# Minibinder design against a Microvirus nonstructural protein

Target, a nonstructural protein from Microvirus: MKVNIYSIRDELAELYGNLFLVNPKVAMRQFGLMQQEMEAADKKDRVIYLMGTFDAETGEIELVHPQAVFKLEREESND

Starting binder: MLSKEERREIAKELYEFVKKNIDKVDSPKDKDFLEFLELYAPSMIHFSFSPKNGPLQTKSAQILIEAIKKMIKKSKNPEIFEKLAEILARLV

In silico complex, binder last:
Amino acid sequence: MKVNIYSIRDELAELYGNLFLVNPKVAMRQFGLMQQEMEAADKKDRVIYLMGTFDAETGEIELVHPQAVFKLEREESND
Amino acid sequence: MLSKEERREIAKELYEFVKKNIDKVDSPKDKDFLEFLELYAPSMIHFSFSPKNGPLQTKSAQILIEAIKKMIKKSKNPEIFEKLAEILARLV
């Protein structure tokens, strides 16, 4: 089974941070929960990037060119 | 839930162990895995940005532990992978 490797990048600081592993089938749901639950200050300028894949059966790592996949900072809203 | 200081200690122990042992593994796959852990360990220190990311950290550690258990069965260096799993288990 392969899982995706993600990082939360601070776009202002241009730094890749907190690495985490998520099954691609549930990734978008997980990102939505993070966006809902995180404090606004922790979401500012933060974008989730796909960094690669990990094969949980073999231990194989495959890194890719980082791709922005989810913006944590919300557009203007009622909350 | 683990404190920020407890996570920092686990991350430091993981990082130090990986650095000490990365040249002891011959397999390109095993070396790549330890190189990944060299990145993963420091990233844990920033985990306190949101305490609500705790379950995500636990789930990520559990995925790595399960993979290490399978790698132990096929590795020439099972003791290295056994210690890695032990360290990561402190996050679960």
């Amino acid at each position: 089974m392969k899982v995706n490797i993600y990082s939360i990048r601070d776009e202002l600081a241009e730094l890749y941070g907190n690495l985490f592993l998520v099954n691609p089938k549930v990734a978008m749901r997980q990102f939505g929960l993070m966006q809902q639950e995180m404090e606004a200050a922790d979401k500012k300028d933060r974008v989730i990037y796909l960094m690669g894949t990990f094969d949980a059966e073999t231990g194989e790592i495959e890194l890719v060119h980082p791709q922005a996949v989810f913006k944590l900072e919300r557009e203007e809203s009622n909350d | 839930m683990l404190s920020k200081e407890e996570r920092r200690e686990i991350a430091k122990e993981l990082y130090e162990f990986v650095k000490k042992n990365i040249d002891k593994v011959d397999s390109p796959k095993d070396k790549d895995f330890l190189e990944f852990l060299e990145l993963y360990a420091p990233s844990m220190i920033h985990f306190s940005f949101s305490p609500k990311n705790g379950p995500l950290q636990t789930k990520s550690a559990q995925i790595l532990i399960e993979a290490i258990k399978k790698m132990i069965k096929k590795s020439k260096n099972p003791e290295i992978f056994e210690k890695l799993a032990e360290i990561l288990a402190r996050l679960v």

All structures and outcomes here come from a model's predictions, and none from experiment.

## The binder's third helix and the loop before it

Step 1 applies p.Asn53Glu/p.Ile63Val to the starting binder, the first working design, and is predicted to be very harmful. Binder Asn53 only grazes target Met34 and Met38, whereas Ile63 rests against target Val3, Leu21 and Phe54. The variant cannot be placed reliably on the target. Valine may underfill that hydrophobic patch, though the new glutamate could also matter.

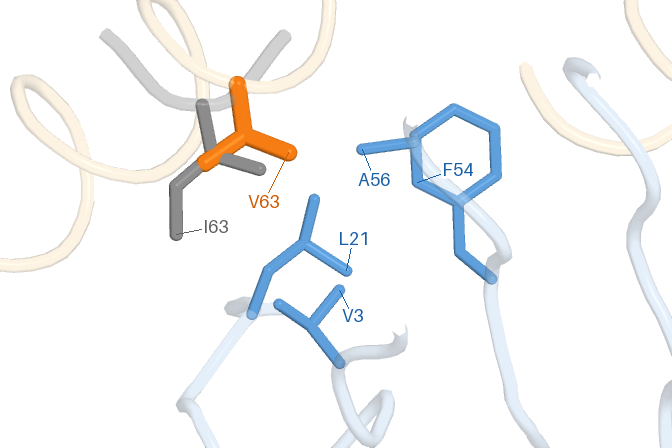
Binder p.Ile63Val beside target Val3, Leu21, Phe54 and Ala56, with the old side chain gray, the new one orange and target residues blue. Here and below, any dashes link polar atoms that lie close in one sampled model; the discussion ignores those that don't recur across predictions.

Step 2, p.Ser50Ala/p.Leu64Arg, is predicted to bind far more weakly. Binder Ser50 has no lasting target contact, while Leu64 lies against target Leu21 and Phe54. No dependable pose emerges, and a charged arginine on that nonpolar surface is the likelier cause.

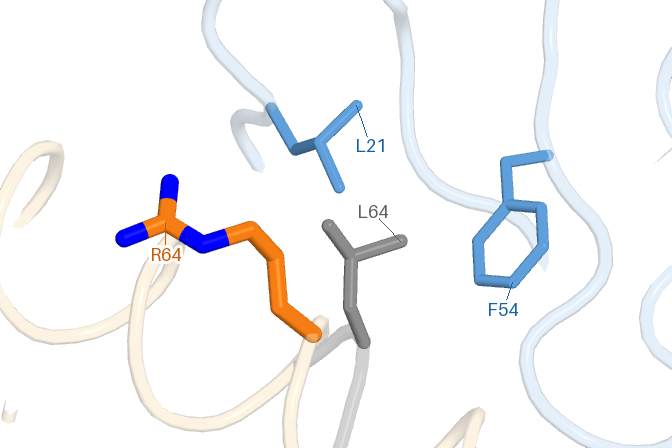
Binder p.Leu64Arg near target Leu21 and Phe54, with the variant laid onto the earlier pose.

## The second helix and its neighbors

In step 3, p.Met44Val is predicted to bind more tightly. Neither side chain at this second-helix position touches the target consistently. Binder Lys29 gains packing against target Thr58, but the contacts do not explain the benefit. This variant becomes the working design.

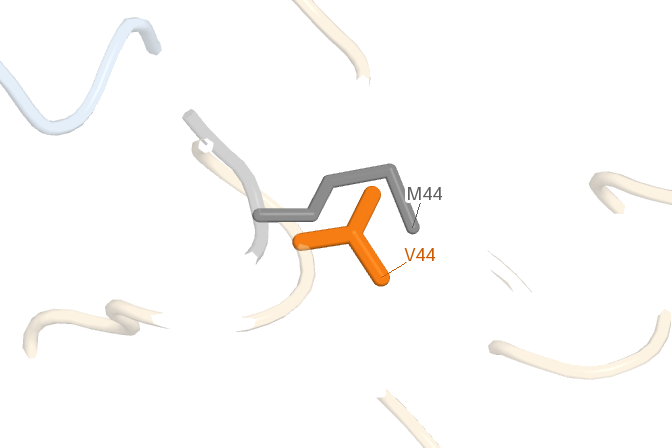
Binder p.Met44Val, with no target residue close enough to draw.

Step 4 introduces p.Ser43Asp/p.Gln57Lys/p.Lys70His and is predicted to be very harmful. Binder Ser43 fits against target Asn18 and Leu19, and both it and Gln57 hydrogen bond to the backbone of that leucine. Binder Lys70 forms a salt bridge with target Glu57. With three polar contacts at stake and no credible pose, the blame cannot be divided.

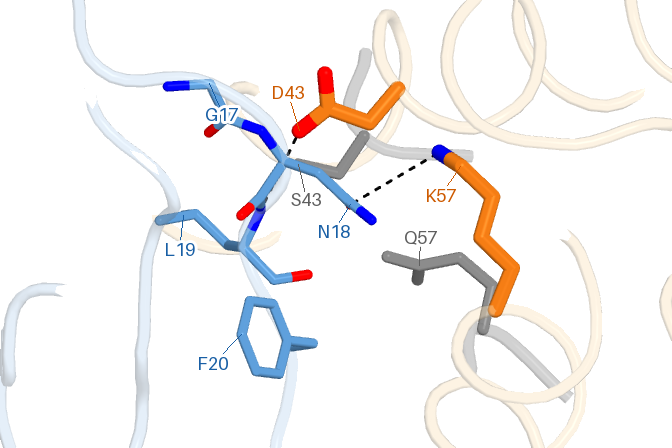
Binder p.Ser43Asp/p.Gln57Lys beside target Gly17, Asn18, Leu19 and Phe20.

With p.Tyr40Glu/p.Lys70Arg, step 5 is predicted to bind much more weakly. The model cannot settle on a complex. Arginine could in principle keep the salt bridge to target Glu57, so suspicion falls on replacing binder Tyr40, whose ring covers target Leu19, with a carboxylate.

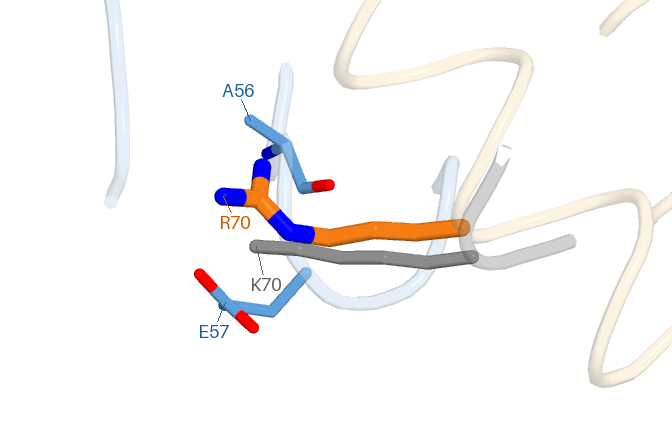
Binder p.Lys70Arg near target Ala56 and Glu57, with the variant laid onto the earlier pose.

Step 6, p.Ser43Leu/p.His46Lys/p.Pro55Lys, is predicted to do great harm. Binder His46 has a backbone hydrogen bond to target Asn18, and Pro55, in the loop, has no regular contact. The variant's placement is uncertain. Leucine lacks the hydroxyl of binder Ser43 and may crowd target Asn18 and Leu19, although either lysine could contribute.

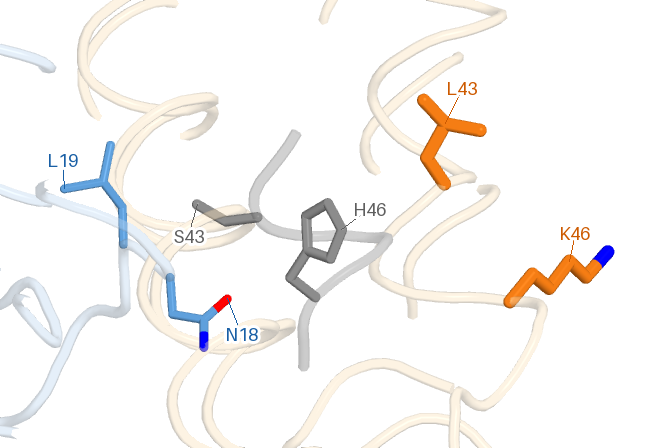
Binder p.Ser43Leu/p.His46Lys near target Asn18 and Leu19, with the variant laid onto the earlier pose.

In step 7, p.Lys29Arg/p.Asn53Gln is predicted to be harmless, though no improvement. Binder Lys29 hydrogen bonds to the backbone of target Thr58 and lies along Thr58, Gly59 and Glu60; arginine keeps only Gly59. In the binder's loop, Gln53 reaches target Met38 and Lys52 settles against target Glu37. Gains and losses may cancel, and the working design is unchanged.

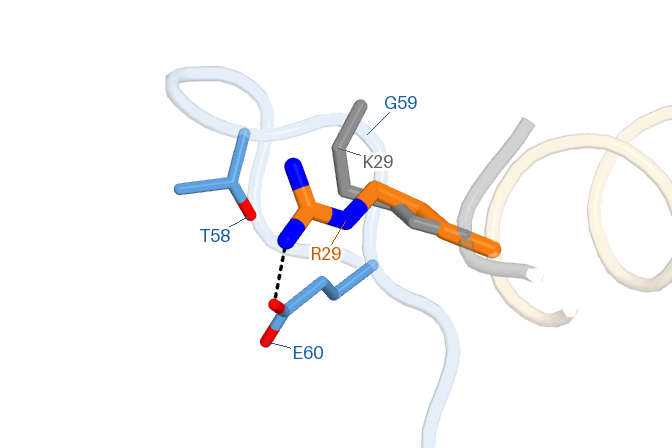
Binder p.Lys29Arg beside target Thr58, Gly59 and Glu60.

Step 8 tests p.Phe33Tyr/p.Gln57Ile, which is predicted to bind far more weakly. Binder Phe33 meets target Phe54, where an added hydroxyl may be hard to bury. Isoleucine also cannot make the side-chain hydrogen bond that binder Gln57 offers the backbone of target Leu19. Either could explain why no trustworthy pose is found.

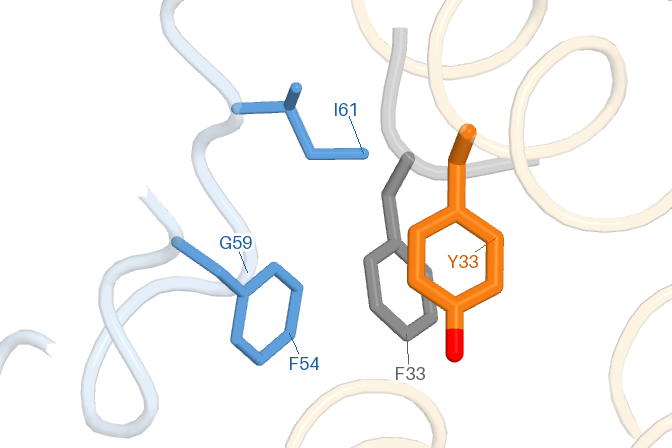
Binder p.Phe33Tyr beside target Phe54, Gly59 and Ile61.

For step 9, p.Tyr40Arg/p.Ser48Thr, the prediction is much weaker binding. Binder Ser48 only brushes target Ile8, Met34 and Met38, while Tyr40 covers target Leu19. As in step 5, a charge replaces the ring and the pose becomes unreliable. This suggests a need for nonpolar surface here, though neither step isolates the position.

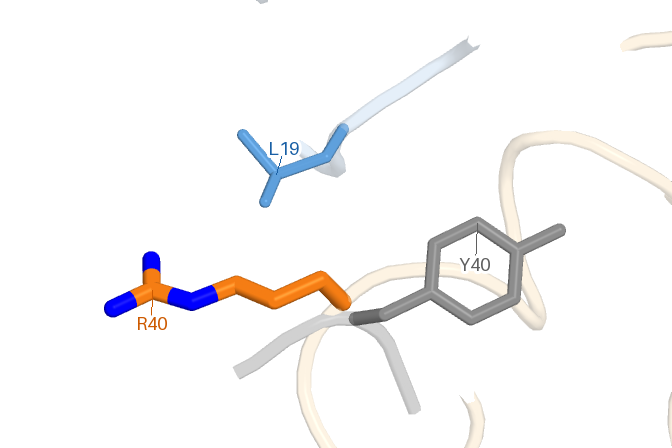
Binder p.Tyr40Arg beside target Leu19.

## Around the target's helix and Asn18

Step 10, p.Asp32Ile/p.Phe36Met/p.Leu56Trp, is predicted to be very harmful. Binder Ile32 engages target Ile61 more fully than aspartate does, and Met36 keeps Ile61 while trading target Ile5 for Leu19. Binder Trp56 retains target Gln30 and Met34 but gives up Phe20.

Elsewhere, binder Phe33, Leu39 and Phe47 gain contacts with target Ile61, Leu19 and Ile8, respectively. However, binder Lys29 loses target Thr58, and Ser43 no longer presses on target Leu19. The interface seems to shift, and the new contacts evidently do not compensate.

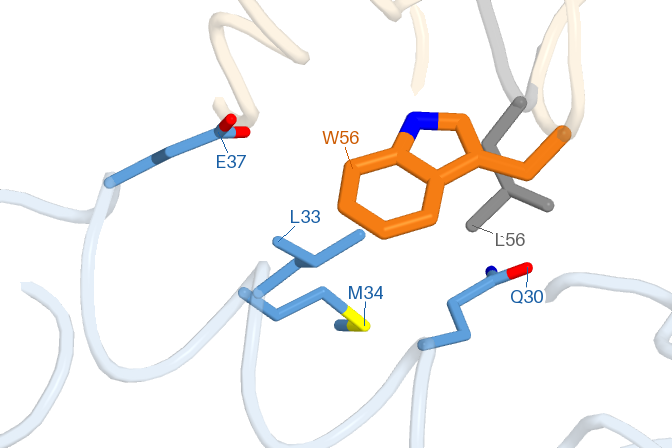
Binder p.Leu56Trp near target Gln30, Leu33, Met34 and Glu37, with the old binder laid onto the new pose.

In step 11, p.His46Gln/p.Ser48Asp/p.Gln57Pro is predicted to bind more weakly. Binder Gln46 touches target Asn18 without the earlier hydrogen bond, and Asp48 loses the faint contacts of serine. Binder Pro57 drops the bond to target Leu19. The two missing hydrogen bonds are a plausible cause.

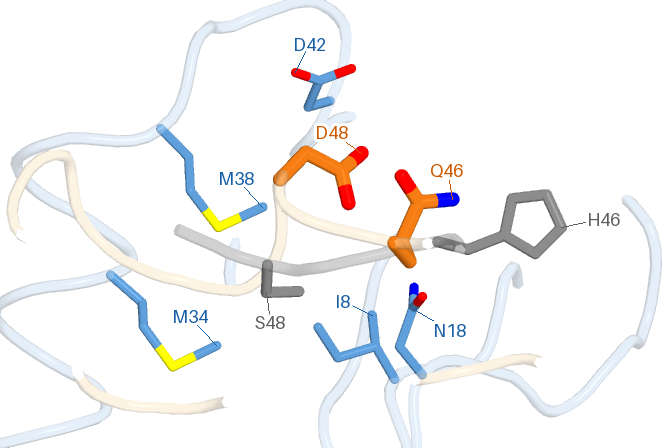
Binder p.Ser48Asp/p.His46Gln beside target Ile8, Asn18, Met34, Met38 and Asp42.

Step 12 makes p.His46Arg alone and is predicted to be neutral. Packing replaces the backbone hydrogen bond to target Asn18, and binder Met71 slips off target Gly59. That bond appears dispensable, which points toward the other mutations in step 11. The arginine is not kept.

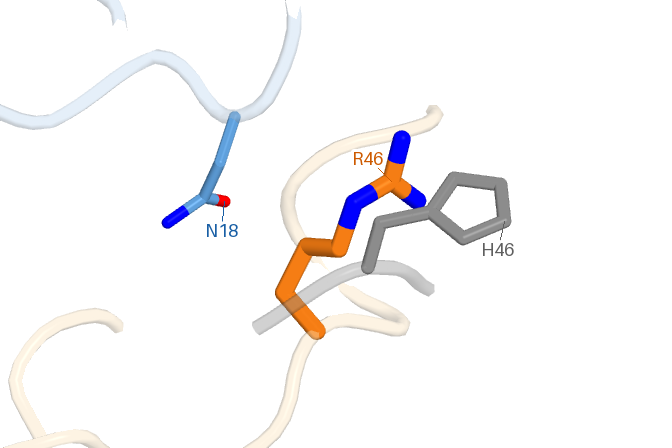
Binder p.His46Arg beside target Asn18.

## The target's Leu21, Phe54 and nearby surface

Step 13 combines p.Lys52Tyr/p.Gln57Lys/p.Leu64Val and is predicted to bind far more weakly. Binder Lys52 has only a marginal contact with target Glu37, but Gln57 bonds to target Leu19 and Leu64 covers target Leu21 and Phe54. No convincing complex forms. Valine may be too short for that patch, and lysine may be a poor substitute in the hydrogen bond.

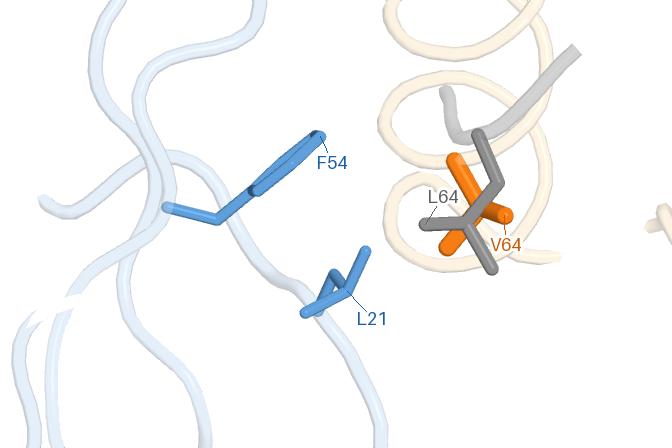
Binder p.Leu64Val near target Leu21 and Phe54, with the variant laid onto the earlier pose.

In step 14, p.Lys59Gln/p.Glu66His is predicted to be helpful. Neither original third-helix residue holds a target contact. Binder Gln59 now skims target Gln30, while His66 leans on target Ala56 and hydrogen bonds to target Glu57. Binder Lys29 and Met71 both lose target Gly59.

Replacing an acid near a target glutamate with a hydrogen-bond donor may explain the gain, although the mutations are not tested separately. Both enter the working design.

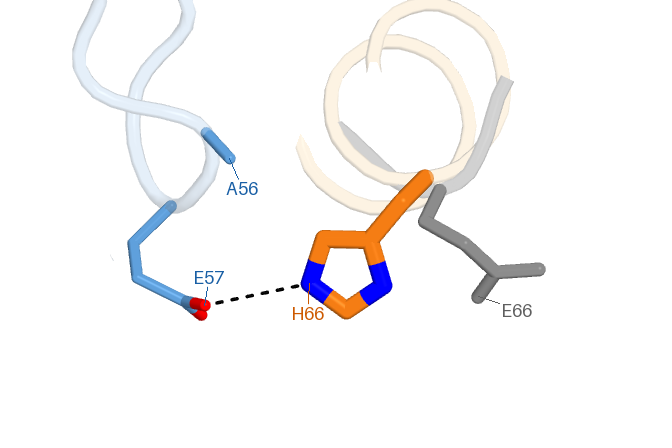
Binder p.Glu66His beside target Ala56 and Glu57.

## Along the target's strands

Step 15, p.Phe36Ile/p.Ser43Asn, is predicted to be very harmful. Binder Phe36 spans target Ile5 and Ile61, a reach isoleucine may lack. Asparagine is polar but may be too large for the place binder Ser43 occupies beside target Asn18 and Leu19. The pose is too uncertain to tell which matters.

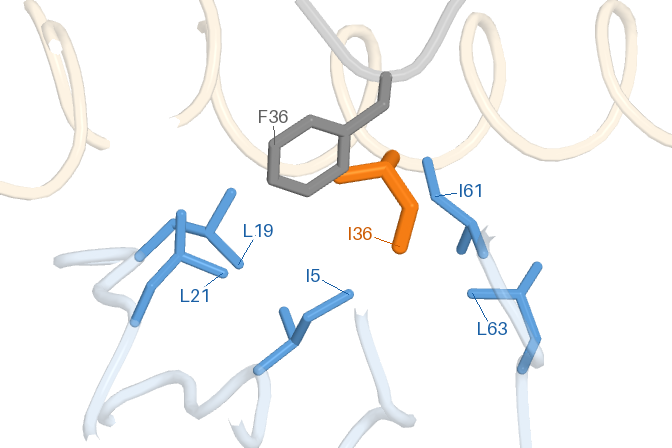
Binder p.Phe36Ile beside target Ile5, Leu19, Leu21, Ile61 and Leu63.

With p.Phe49Leu/p.Gln62Lys, step 16 is predicted to bind about as tightly as the working design. In the binder's loop, Phe49 grazes target Met34, and leucine makes similarly light contact with target Ile8, Asn18, Met38 and Asp42. Binder position 62 stays clear of the target either way. Neither mutation is carried forward.

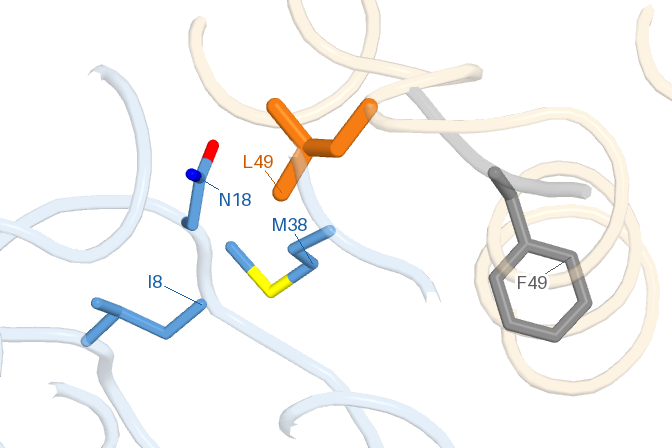
Binder p.Phe49Leu near target Ile8, Asn18 and Met38, with the old binder laid onto the new pose.

Step 17 brings p.Tyr40Trp/p.His46Thr/p.Ile63Phe and is predicted to bind more tightly. Binder Trp40 still covers target Leu19 and adds a hydrogen bond to its backbone, presumably through the indole NH. Binder Thr46 hydrogen bonds to target Asn18, which histidine by now hardly touches. Binder Phe63 keeps target Val3 and Leu21 and exchanges Phe54 for Met1.

Binder Phe33 also gains target Gly59, and Ala67 forms a backbone-to-backbone hydrogen bond with target Ala56. The credit belongs to the three mutations together, and all join the working design.

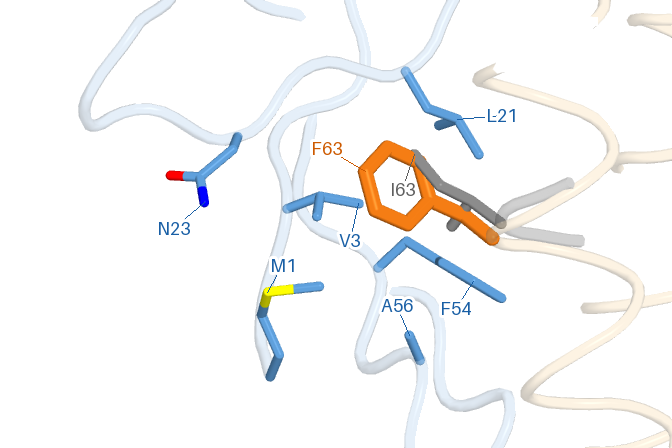
Binder p.Ile63Phe beside target Met1, Val3, Leu21, Asn23, Phe54 and Ala56.

For p.Phe47Trp/p.Ser60Val in step 18, the model predicts far weaker binding. Binder Phe47 nestles among target Ile8, Asn18 and Phe20, where tryptophan may not fit. Binder Ser60 sits against target Leu21 and hydrogen bonds to its backbone, which a valine side chain cannot do. The variant has no dependable pose.

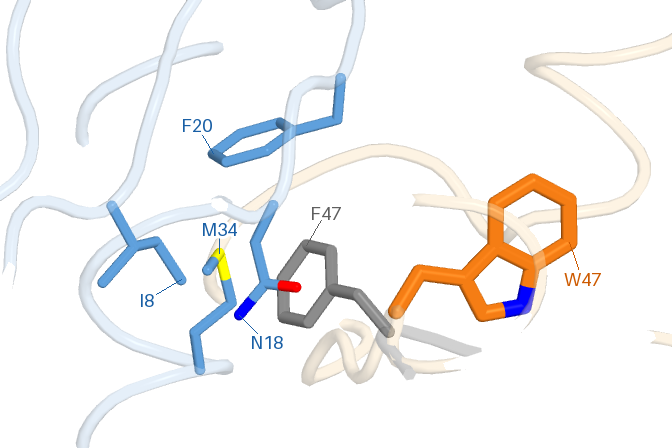
Binder p.Phe47Trp near target Ile8, Asn18, Phe20 and Met34, with the variant laid onto the earlier pose.

Step 19, p.Phe63Val, is predicted to be very harmful. Valine touches target Val3, Leu21 and Phe54 but falls short of Met1. Binder Phe33 loses target Gly59, and Ala67 loses its backbone bond to target Ala56. This lone mutation suggests that a larger hydrophobic side chain helps seat the binder, consistent with step 1.

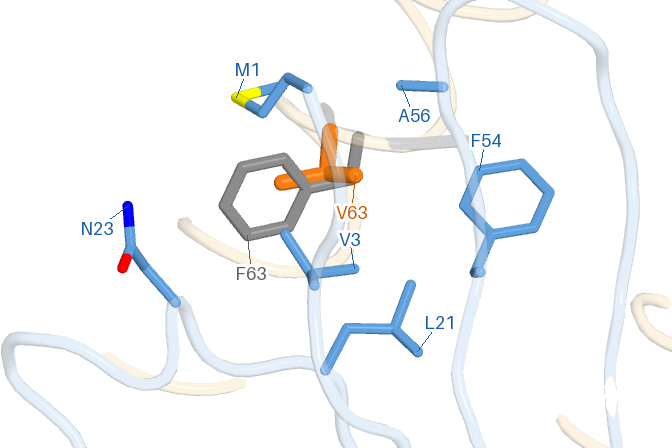
Binder p.Phe63Val beside target Met1, Val3, Leu21, Asn23, Phe54 and Ala56.

## The interface as a whole

The best design is that of step 17, carrying p.Tyr40Trp/p.Met44Val/p.His46Thr/p.Lys59Gln/p.Ile63Phe/p.Glu66His. It is predicted to bind far more tightly than the starting binder, with a confidently modelled interface.

Final binder: MLSKEERREIAKELYEFVKKNIDKVDSPKDKDFLEFLELWAPSVITFSFSPKNGPLQTQSAQFLIHAIKKMIKKSKNPEIFEKLAEILARLV

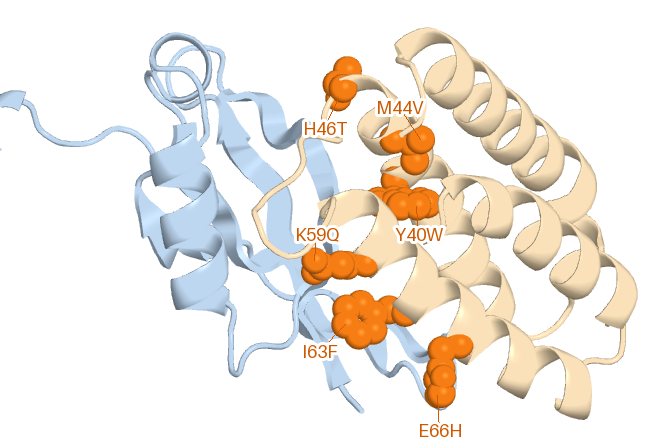
The final complex, with the target pale blue, the binder pale orange and side chains that differ from the start as orange spheres.

The predictions favor broad hydrophobic cover of the target's strands. Binder Phe63 and Leu64 share target Leu21, while Phe33 and Phe36 cover target Phe54, Ile5 and Ile61. Binder Phe47 and Leu56 flank target Phe20, with the leucine also reaching the target's helix. Binder position 40 appears to suit an aromatic ring over target Leu19, particularly one that can donate a hydrogen bond.

They also favor polar partners for the target's exposed backbone: binder Trp40, Ser43 and Gln57 at target Leu19, and binder Ser60 at target Leu21. Toward the edges, binder Thr46 bonds to target Asn18 and binder Lys29 to target Thr58, while binder His66 and Lys70 complement target Glu57. Valine is preferred to methionine at binder position 44, for reasons the contacts leave unclear.

The clearest thing to avoid is valine at binder position 63. On evidence from combined mutations, the predictions also disfavor charges at binder positions 40 and 64, larger residues at 43 and 60, tryptophan at 47 or 56, and replacing Phe36 or Gln57.